# Fitting a nanobody to an acidic patch on a GFA family protein

How does a protein take hold of a surface that water already suits so well? Our site, on a GFA family protein from Rubrobacteraceae, consisted largely of loops rich in aspartate and glutamate, beside a short stretch of strand. Covering a carboxylate strips away its water, and a binder has to repay that cost.

The target sequence: MPKDGGDSAEGGCRCGAVAFRASAEPTAVVYCHCSDCRRSNGAPVSLWAGYRSEEVQLTRAEPTVYESSPGVRRSFCGTCGSPIYFEDERLPGETYLPAGVFDDPESFEPEAHDWVSRRLRWFDVLDGLPRHEKSSILR

The starting nanobody: QVQLQESGGGLVQPGGSLRLSCAASGFPLSVARTRWYRQAPGEEREFVAFILRRTGYSNYADSVKGRFTISRDNGKNTLYLQMNSLKPEDTAVYFCVARRMYEPRSWGQGTQVTVSS

Predicted starting complex, target first:
């Protein structure tokens, strides 16, 4: 058993072609209600686990990368479509992965809601967490 | 001004039990991720257990599963580690750790646990 096994986490796409390992605990676990995340993942909200990029290693095939806007790269499995990560040039050295593609998503706990100004009015998570009108990750 | 203070360590025979406490001051534990680590002489610190603040979901190092239980009492602002069926291999300084979003870890001073016959 690795000595820091509680800090690391593994995951991958639905079909198994793409896999990754995060070697540290995330810097943040944040809901994003923005429309770009909603369109990218096809869900009313996304839950992102944020990491330093050097803490995330792809361990199988490379995902397909889509540049959704200048400086924003979103990756997904080219075989099954599962979203894998996004990176943003405004956040150098950071990589964000959806909590839902980790093998044990129960080990993640949301800490805040970003972009509640874009939240769908019929979808609300009653958790008492801090709510930000815009992004807490773009500092 | 954030402080974590462990207590409850000591000398115990193999097979015995101890309950460690970690009292937090300067912030509520309910807003922080909480974990236990330990460090044996000459070794790196190693993960022992974590517990999520809202769901109570917990996870343990394989070496302690079934023997240790992490818990917390938000009313007392205290994190606990119940250690049963102790083995000589469990001898270490035990640390509690707290971390808020975007912040570095805060570590306690540690409490010594010694398991010897």
């Amino acid at each position: 058993m690795p000595k820091d096994g509680g800090d690391s986490a593994e995951g991958g796409c639905r079909c198994g072609a793409v896999a990754f390992r995060a070697s540290a605990e995330p810097t943040a676990v944040v809901y994003c209600h923005c429309s770009d995340c909603r369109r990218s993942n096809g869900a009313p909200v996304s839950l992102w686990a944020g990491y330093r990029s050097e803490e995330v290693q792809l361990t199988r095939a490379e995902p397909t990368v889509y540049e959704s806007s200048p400086g924003v790269r979103r990756s997904f499995c080219g075989t099954c479509g599962s979203p894998i990560y996004f990176e943003d040039e405004r956040l150098p050295g950071e990589t964000y992965l959806p909590a839902g593609v980790f093998d044990d998503p129960e080990s993640f706990e949301p800490e805040a809601h970003d972009w509640v100004s874009r939240r769908l009015r019929w979808f609300d998570v009653l958790d008492g967490l801090p709510r930000h009108e815009k992004s807490s990750i773009l500092r | 001004q954030v402080q974590l203070q462990e207590s409850g360590g000591g000398l115990v025979q193999p097979g015995g039990s101890l309950r460690l406490s970690c009292a937090a001051s300067g912030f509520p534990l309910s807003v922080a991720r909480t974990r236990w680590y330990r460090q044996a002489p000459g070794e790196e610190r190693e993960f022992v257990a974590f517990i999520l603040r809202r769901t109570g979901y917990s996870n343990y190092a394989d070496s302690v599963k079934g023997r240790f239980t992490i818990s917390r009492d938000n009313g007392k602002n205290t994190l606990y580690l119940q250690m049963n069926s102790l083995k000589p291999e469990d001898t270490a300084v035990y640390f509690c750790v707290a971390r808020r979003m975007y912040e570095p870890r805060s570590w306690g001073q540690g409490t010594q646990v010694t398991v010897s016959s």

Every structure here was a prediction, and every verdict on binding came from assessing those computed interfaces, not from experiment. Residues are numbered sequentially along each chain, without an antibody numbering scheme.

A script chose the mutations, always in the binder. Each mutant was built on the baseline, the best design so far, and its mutations were carried forward only if it beat that baseline.

## 1. L52→D and R105→I

We began with L52 in CDR2, which lay against the target's S107 and E109, and R105 in CDR3, which formed salt bridges with the target's D7 and E25. With L52→D and R105→I, the binder was expected to bind far less tightly.

The model could not place it reliably. Aspartate probably repelled the target's E109, while isoleucine offered no charge to pair with the other acids.

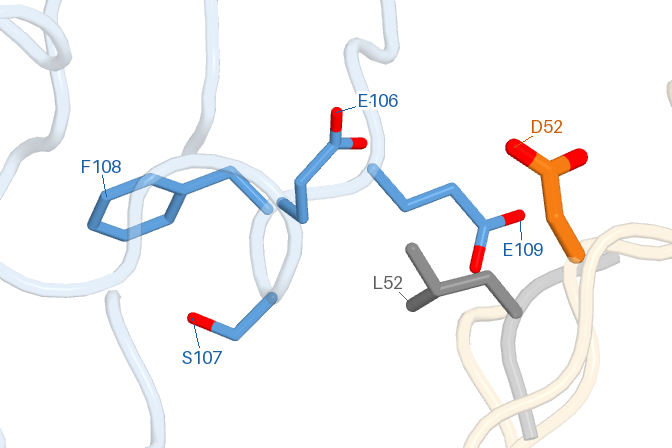
L52→D near target E106, S107 and E109, with the old side chain gray, the new one orange and target residues blue. The close-ups each come from a single predicted structure, whose polar contacts are dashed; only those that persist from model to model count as bonds in the text.

## 2. F50→T and Y102→F

F50, in CDR2, only grazed the target's G6 and S107. Y102, in CDR3, paired backbones with target T27, rested on A28, S136 and I137, and hydrogen-bonded to S136. In our computational screen, F50→T with Y102→F was predicted to weaken binding.

T50 found no lasting partner. F102 kept the backbone pairing and packing, and reached target R139, but lost the S136 hydrogen bond. Contacts with target K3 and G6 also disappeared elsewhere. The missing hydroxyl may have mattered, though the threonine could share the blame.

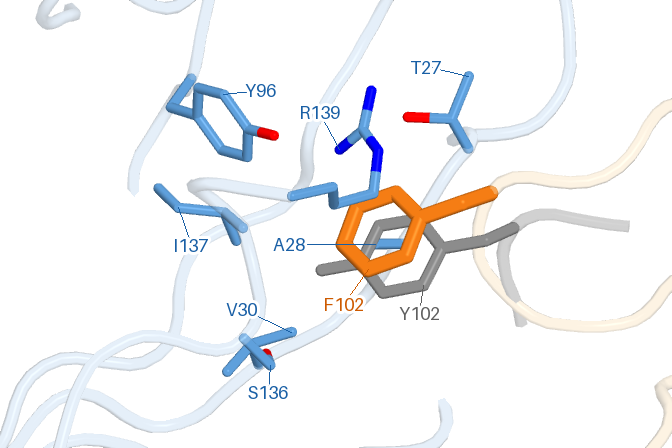
Y102→F among target T27, A28, S136, I137 and R139.

## 3. Y57→R and M101→I

Y57, in CDR2, hydrogen-bonded to the target's D104 and leaned on E106 and S107. M101, in CDR3, touched target A28, E111 and A112. We flagged Y57→R with M101→I as probably tighter than the baseline, and this mutant took its place.

R57 formed a salt bridge with D104, and I101 stayed against A28 and E111. Nearby, the binder's T55 gained hydrogen bonds to target E109, while its R53 traded a salt bridge with E109 for a hydrogen bond to the target's P110 backbone. Better charge pairing plausibly helped, as might the less flexible isoleucine, but neither was tested alone.

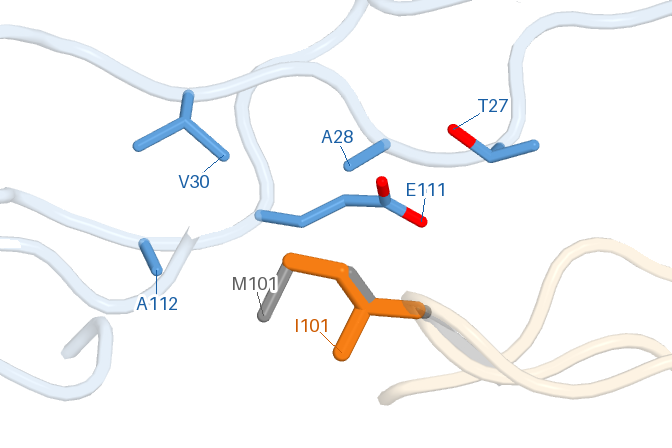
M101→I beside target A28, E111 and A112.

## 4. I101→V and Y102→K

In the new baseline, I101 met the target's A28 and E111, and Y102 lay along T27, A28, S136, I137 and R139. Should the binder carry I101→V and Y102→K, the prediction ran, its affinity would fall steeply.

No dependable complex emerged. Even on an acidic target, positive charge need not suit every spot: lysine gave up a broad ring and may have been repelled by target R139.

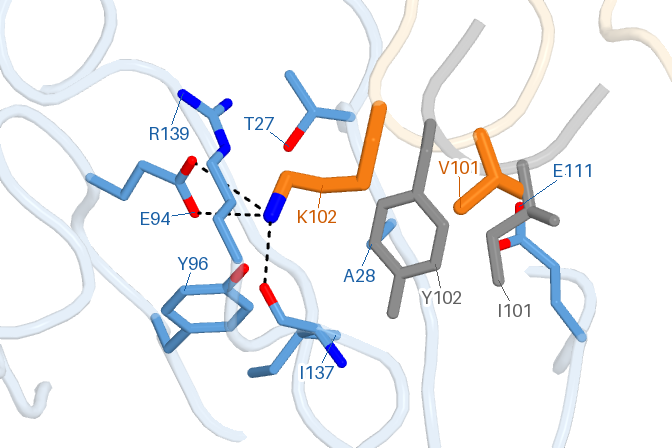
Y102→K and I101→V near target A28, E111, I137 and R139.

## 5. R33→N and Y102→F

R33, in CDR1, formed salt bridges with the target's E25 and E111, rested on P26 and hydrogen-bonded to its backbone. Y102 supplied the hydrogen bond to target S136. Carrying R33→N and Y102→F, the binder fell far short of the baseline in predicted binding.

Its position became uncertain. Since F102 had still docked in mutant 2, suspicion fell mainly on asparagine, which is short and uncharged.

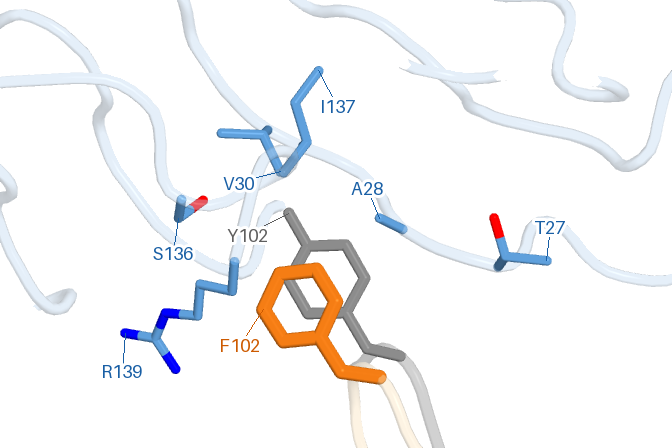
Y102→F near target T27, S136, I137 and R139.

## 6. R54→P and R99→V

R54, in CDR2, lay against the target's E109, bonded to it through its own backbone, and hydrogen-bonded to the backbone of target D127. R99, in CDR3, lay along target E25 in a salt bridge. The computed result for R54→P with R99→V was much weaker binding.

The model settled on no convincing arrangement. Proline lacks a backbone NH and valine lacks a charge, so either could have undone a polar contact.

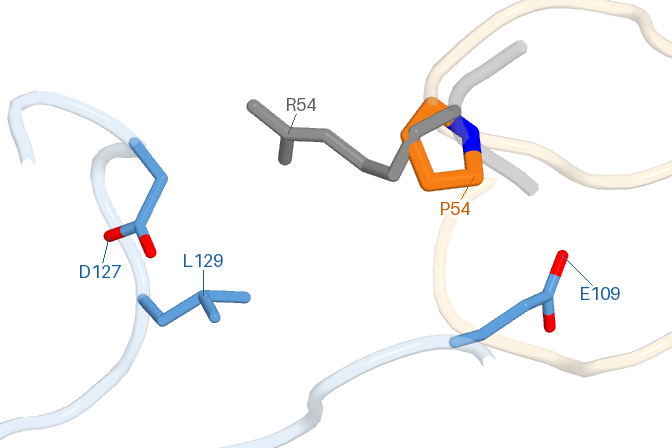
R54→P near target E109, D127 and L129.

## 7. R33→Y and L52→Y

R33 spanned the target's E25 and E111, while L52 sat against target S107 and E109. With R33→Y and L52→Y, the binder was expected to hold on far more loosely.

Docking became unreliable. Tyrosine can donate a hydrogen bond but cannot balance the glutamates' charge, and a ring at 52 may also have crowded the interface.

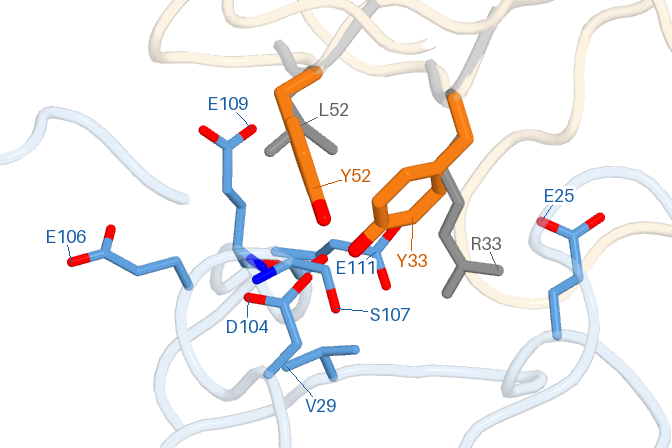
R33→Y and L52→Y, laid onto the earlier design's pose, near target E25, S107, E109 and E111.

## 8. R54→L and R57→Y

R54 contacted the target's E109 and D127, and R57 paired with target D104. Our screen predicted that R54→L, together with the reversion R57→Y, would weaken binding.

L54 kept the backbone bond and packing at E109 but lost D127. Y57 touched target E106 and offered D104 a hydrogen bond in place of the salt bridge. The binder's F50 settled against target S107, while its T55 lost the side-chain bond to E109. This fitted a preference for arginine at 57, although the leucine clouded the comparison.

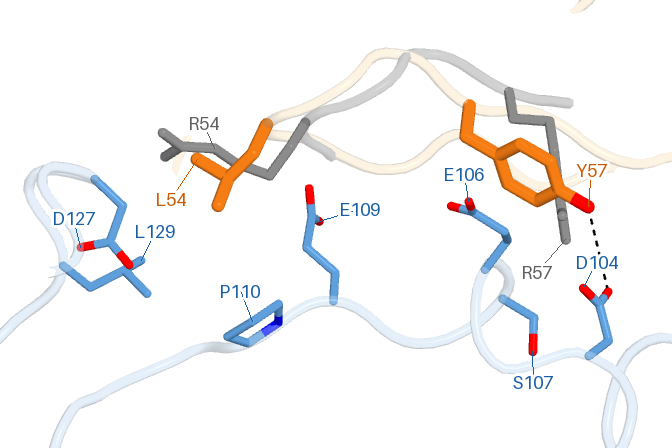
R54→L and R57→Y near target D104, E106, E109 and D127.

## 9. I101→L and Y102→E

Back in CDR3, I101 and Y102 both touched the target's A28, with the tyrosine extending to I137 and R139. We flagged I101→L with Y102→E as probably much looser than the baseline.

No trustworthy pose was found. Glutamate might have paired with R139, but apparently could not stand in for the ring, at least with a differently branched neighbour at 101.

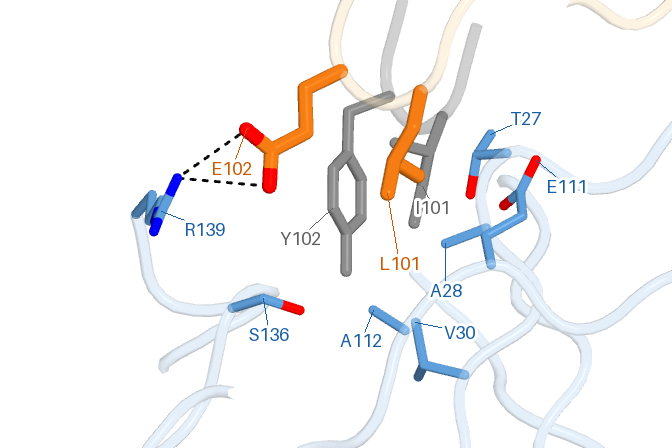
Y102→E and I101→L near target A28, E111, S136 and R139.

## 10. R33→L and F50→Q

R33 engaged the target's E25, P26 and E111, whereas F50 merely brushed target G6. Should the binder carry R33→L and F50→Q, its predicted affinity would drop sharply.

The model again lost its footing. Given how little F50 touched, the likelier cause was leucine, which would leave the glutamates without their partner.

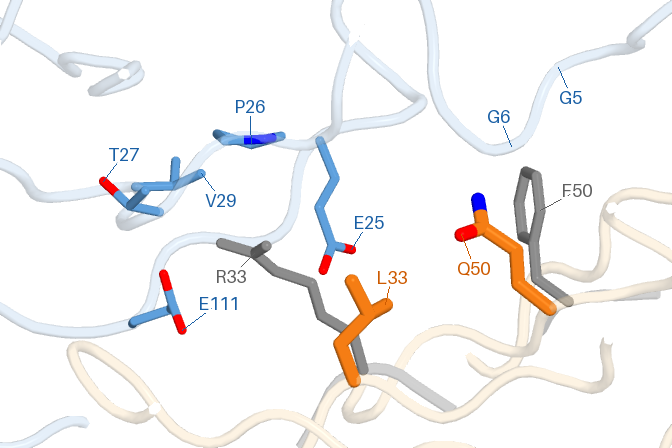
R33→L and F50→Q near target G6, E25, P26 and E111.

## 11. R99→Y and Y102→S

R99 paired with the target's E25, and Y102 covered the patch around target A28 and I137. The mutant carrying R99→Y and Y102→S badly underperformed the baseline in modelled binding.

It had no well-defined placement. Serine kept a hydroxyl but presumably lacked tyrosine's reach and surface, and position 99 lost its charge at the same time.

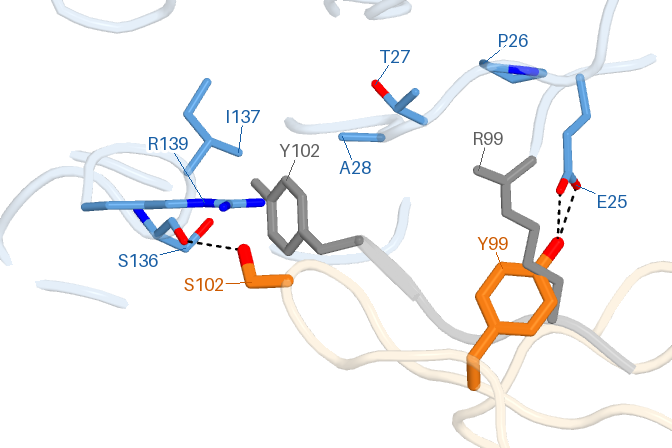
Y102→S and R99→Y near target E25, A28, S136 and I137.

## 12. I101→V and Y102→V

I101 rested on the target's A28 and E111, beside Y102 and its backbone pairing with target T27. For I101→V with Y102→V, we computed far weaker binding.

The complex could not be modelled with confidence. Valine suits strand-like backbones, but these smaller side chains probably covered too little of the target.

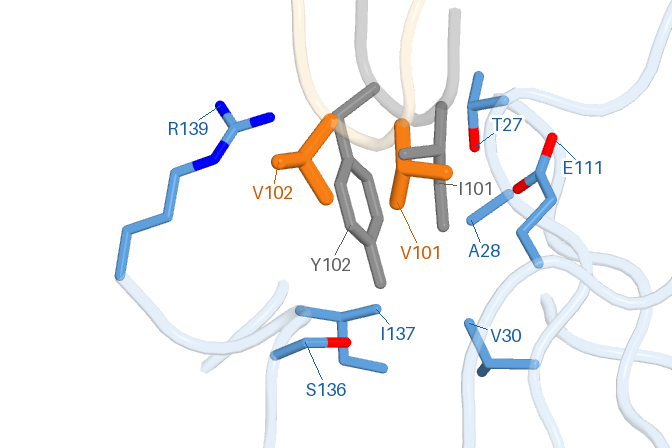
Y102→V and I101→V near target T27, A28, E111 and I137.

## 13. F50→I and R54→M

F50 made only a glancing contact with the target's G6, and R54 reached target E109 and D127. With F50→I and R54→M, the binder was expected to bind more tightly, and this became the baseline.

I50 had no persistent target contact, and the binder's L52 slipped off target S107. M54 lost D127 but kept the backbone bond to E109 and lay against both E109 and target P110. Position 54 evidently could do without a charge. Methionine's flexible chain may have fitted against the proline, which L54 had not done, though I50 might also have helped by reshaping the binder.

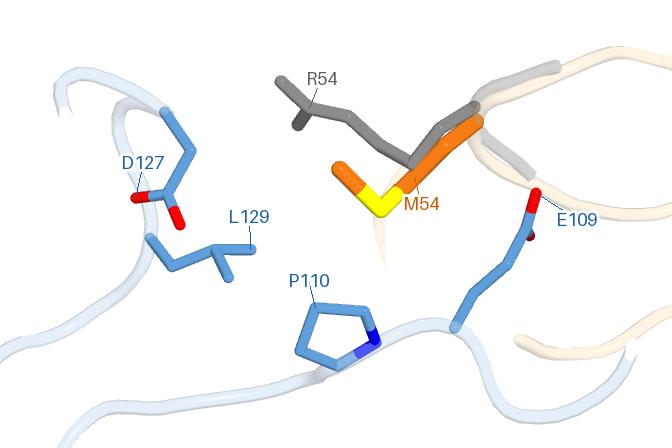
R54→M near target E109, P110 and D127.

## 14. R99→S and R105→L

R99 and R105 both formed salt bridges with the target's E25, and R105 also reached target D7. In our screen, R99→S with R105→L was predicted to weaken binding greatly.

No credible docking remained. Removing both charges probably left this acidic cluster poorly compensated.

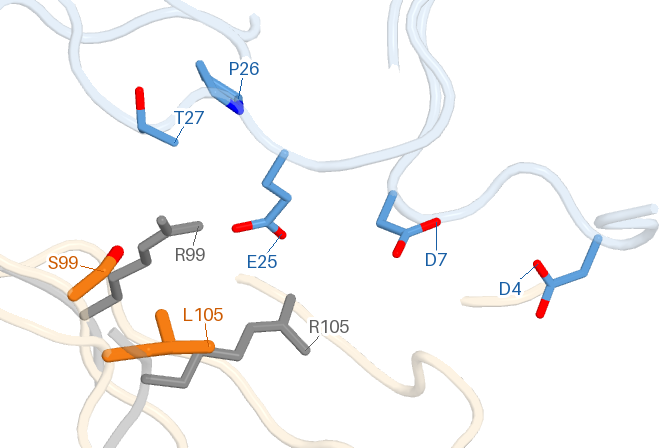
R99→S and R105→L near target D7 and E25.

## 15. I101→R and R105→H

I101 touched the target's A28 and E111, while R105 paired with target D7 and E25. We flagged I101→R with R105→H as probably far looser than the baseline.

The binding geometry was unresolved. Arginine may have been too large for the spot beside A28, despite the nearby glutamate, and histidine, shorter and mostly neutral, was probably a poor substitute at 105.

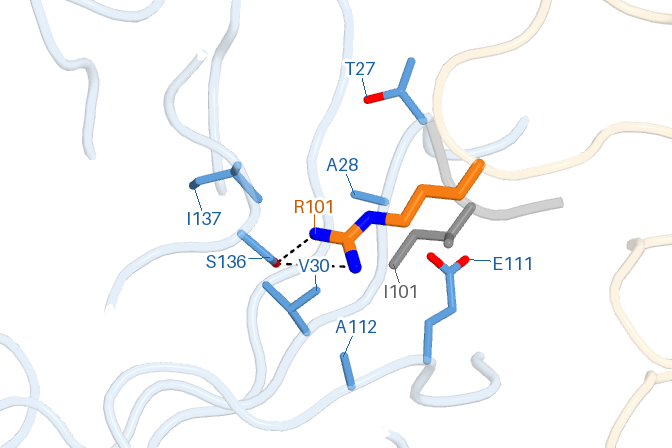
I101→R near target A28, E111 and A112.

## 16. R53→F and M54→H

In CDR2, R53 and M54 both bonded to the target's E109 through their backbones. R53 also hydrogen-bonded to the backbone of target P110, against which M54 lay. Should the binder carry R53→F and M54→H, the model indicated, its affinity would fall a long way.

Here a pose survived, as did the backbone bonds. F53 lay on target E109 and E111, and H54 on target D127, but neither held P110. Elsewhere, the binder's R35 and R57 lost their salt bridges to target D7 and D104, and its T55 lost the side-chain bond to E109. The rings may have shifted the loop and disturbed its neighbours.

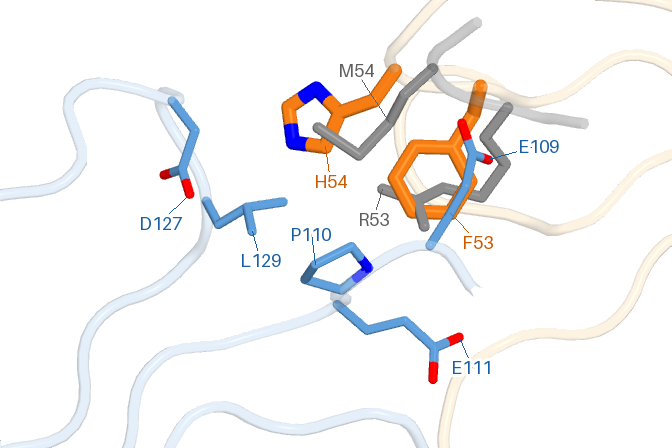
R53→F and M54→H near target E109, P110, E111 and D127.

## 17. R99→L and R105→Y

R99 both lay along the target's E25 and paired with its charge, while R105 bridged target D7 and E25. Carrying R99→L and R105→Y, the binder trailed the baseline by a wide margin in predicted binding.

L99 still rested on E25, and Y105 only skimmed D7 and E25. Despite new contacts from the binder's R33, R35 and F47, nonpolar contact apparently could not replace the lost salt bridges.

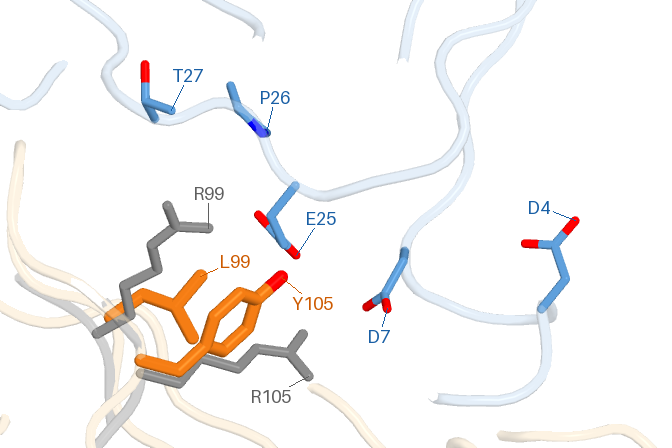
R99→L and R105→Y near target D7 and E25.

## What this target wants

The best design overall was mutant 13, carrying F50→I, R54→M, Y57→R and M101→I. Its interface was modelled with confidence, and it was predicted to bind far better than the starting nanobody.

Its sequence: QVQLQESGGGLVQPGGSLRLSCAASGFPLSVARTRWYRQAPGEEREFVAIILRMTGRSNYADSVKGRFTISRDNGKNTLYLQMNSLKPEDTAVYFCVARRIYEPRSWGQGTQVTVSS

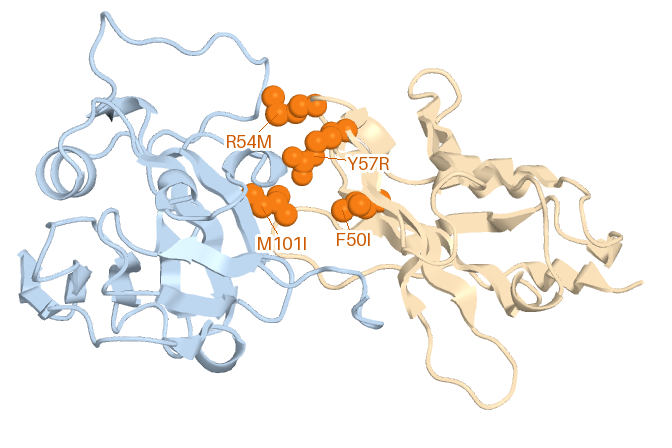
The whole final complex, with the target pale blue, the binder pale orange and side chains that differ from the start as orange spheres.

Because mutations came in pairs, individual preferences remain inferences. Above all, the predictions favored long, positive side chains facing the target's acids: binder R33 between E25 and E111, R99 on E25, R105 between D7 and E25, and R57 on D104. The binder's R35 also paired with D7 and E25, but was never varied.

Around the target's E109 and P110, they favored backbone hydrogen bonds from binder positions 53 to 55, with arginine at 53, flexible methionine at 54 and threonine's hydroxyl at 55, supported by leucine at 52. Beside the target's strand, they favored isoleucine at 101 and tyrosine at 102, whose backbone, ring and hydroxyl all found partners. Position 50 accepted isoleucine without needing to touch the target.

The predictions argued against neutral replacements at 33, 99 and 105, an acid or a ring at 52, proline at 54, rings at 53 and 54 together, and small or charged residues at 102. They favored positive charge where it met a carboxylate directly, and well-fitted uncharged side chains against the target's A28, P110 and I137.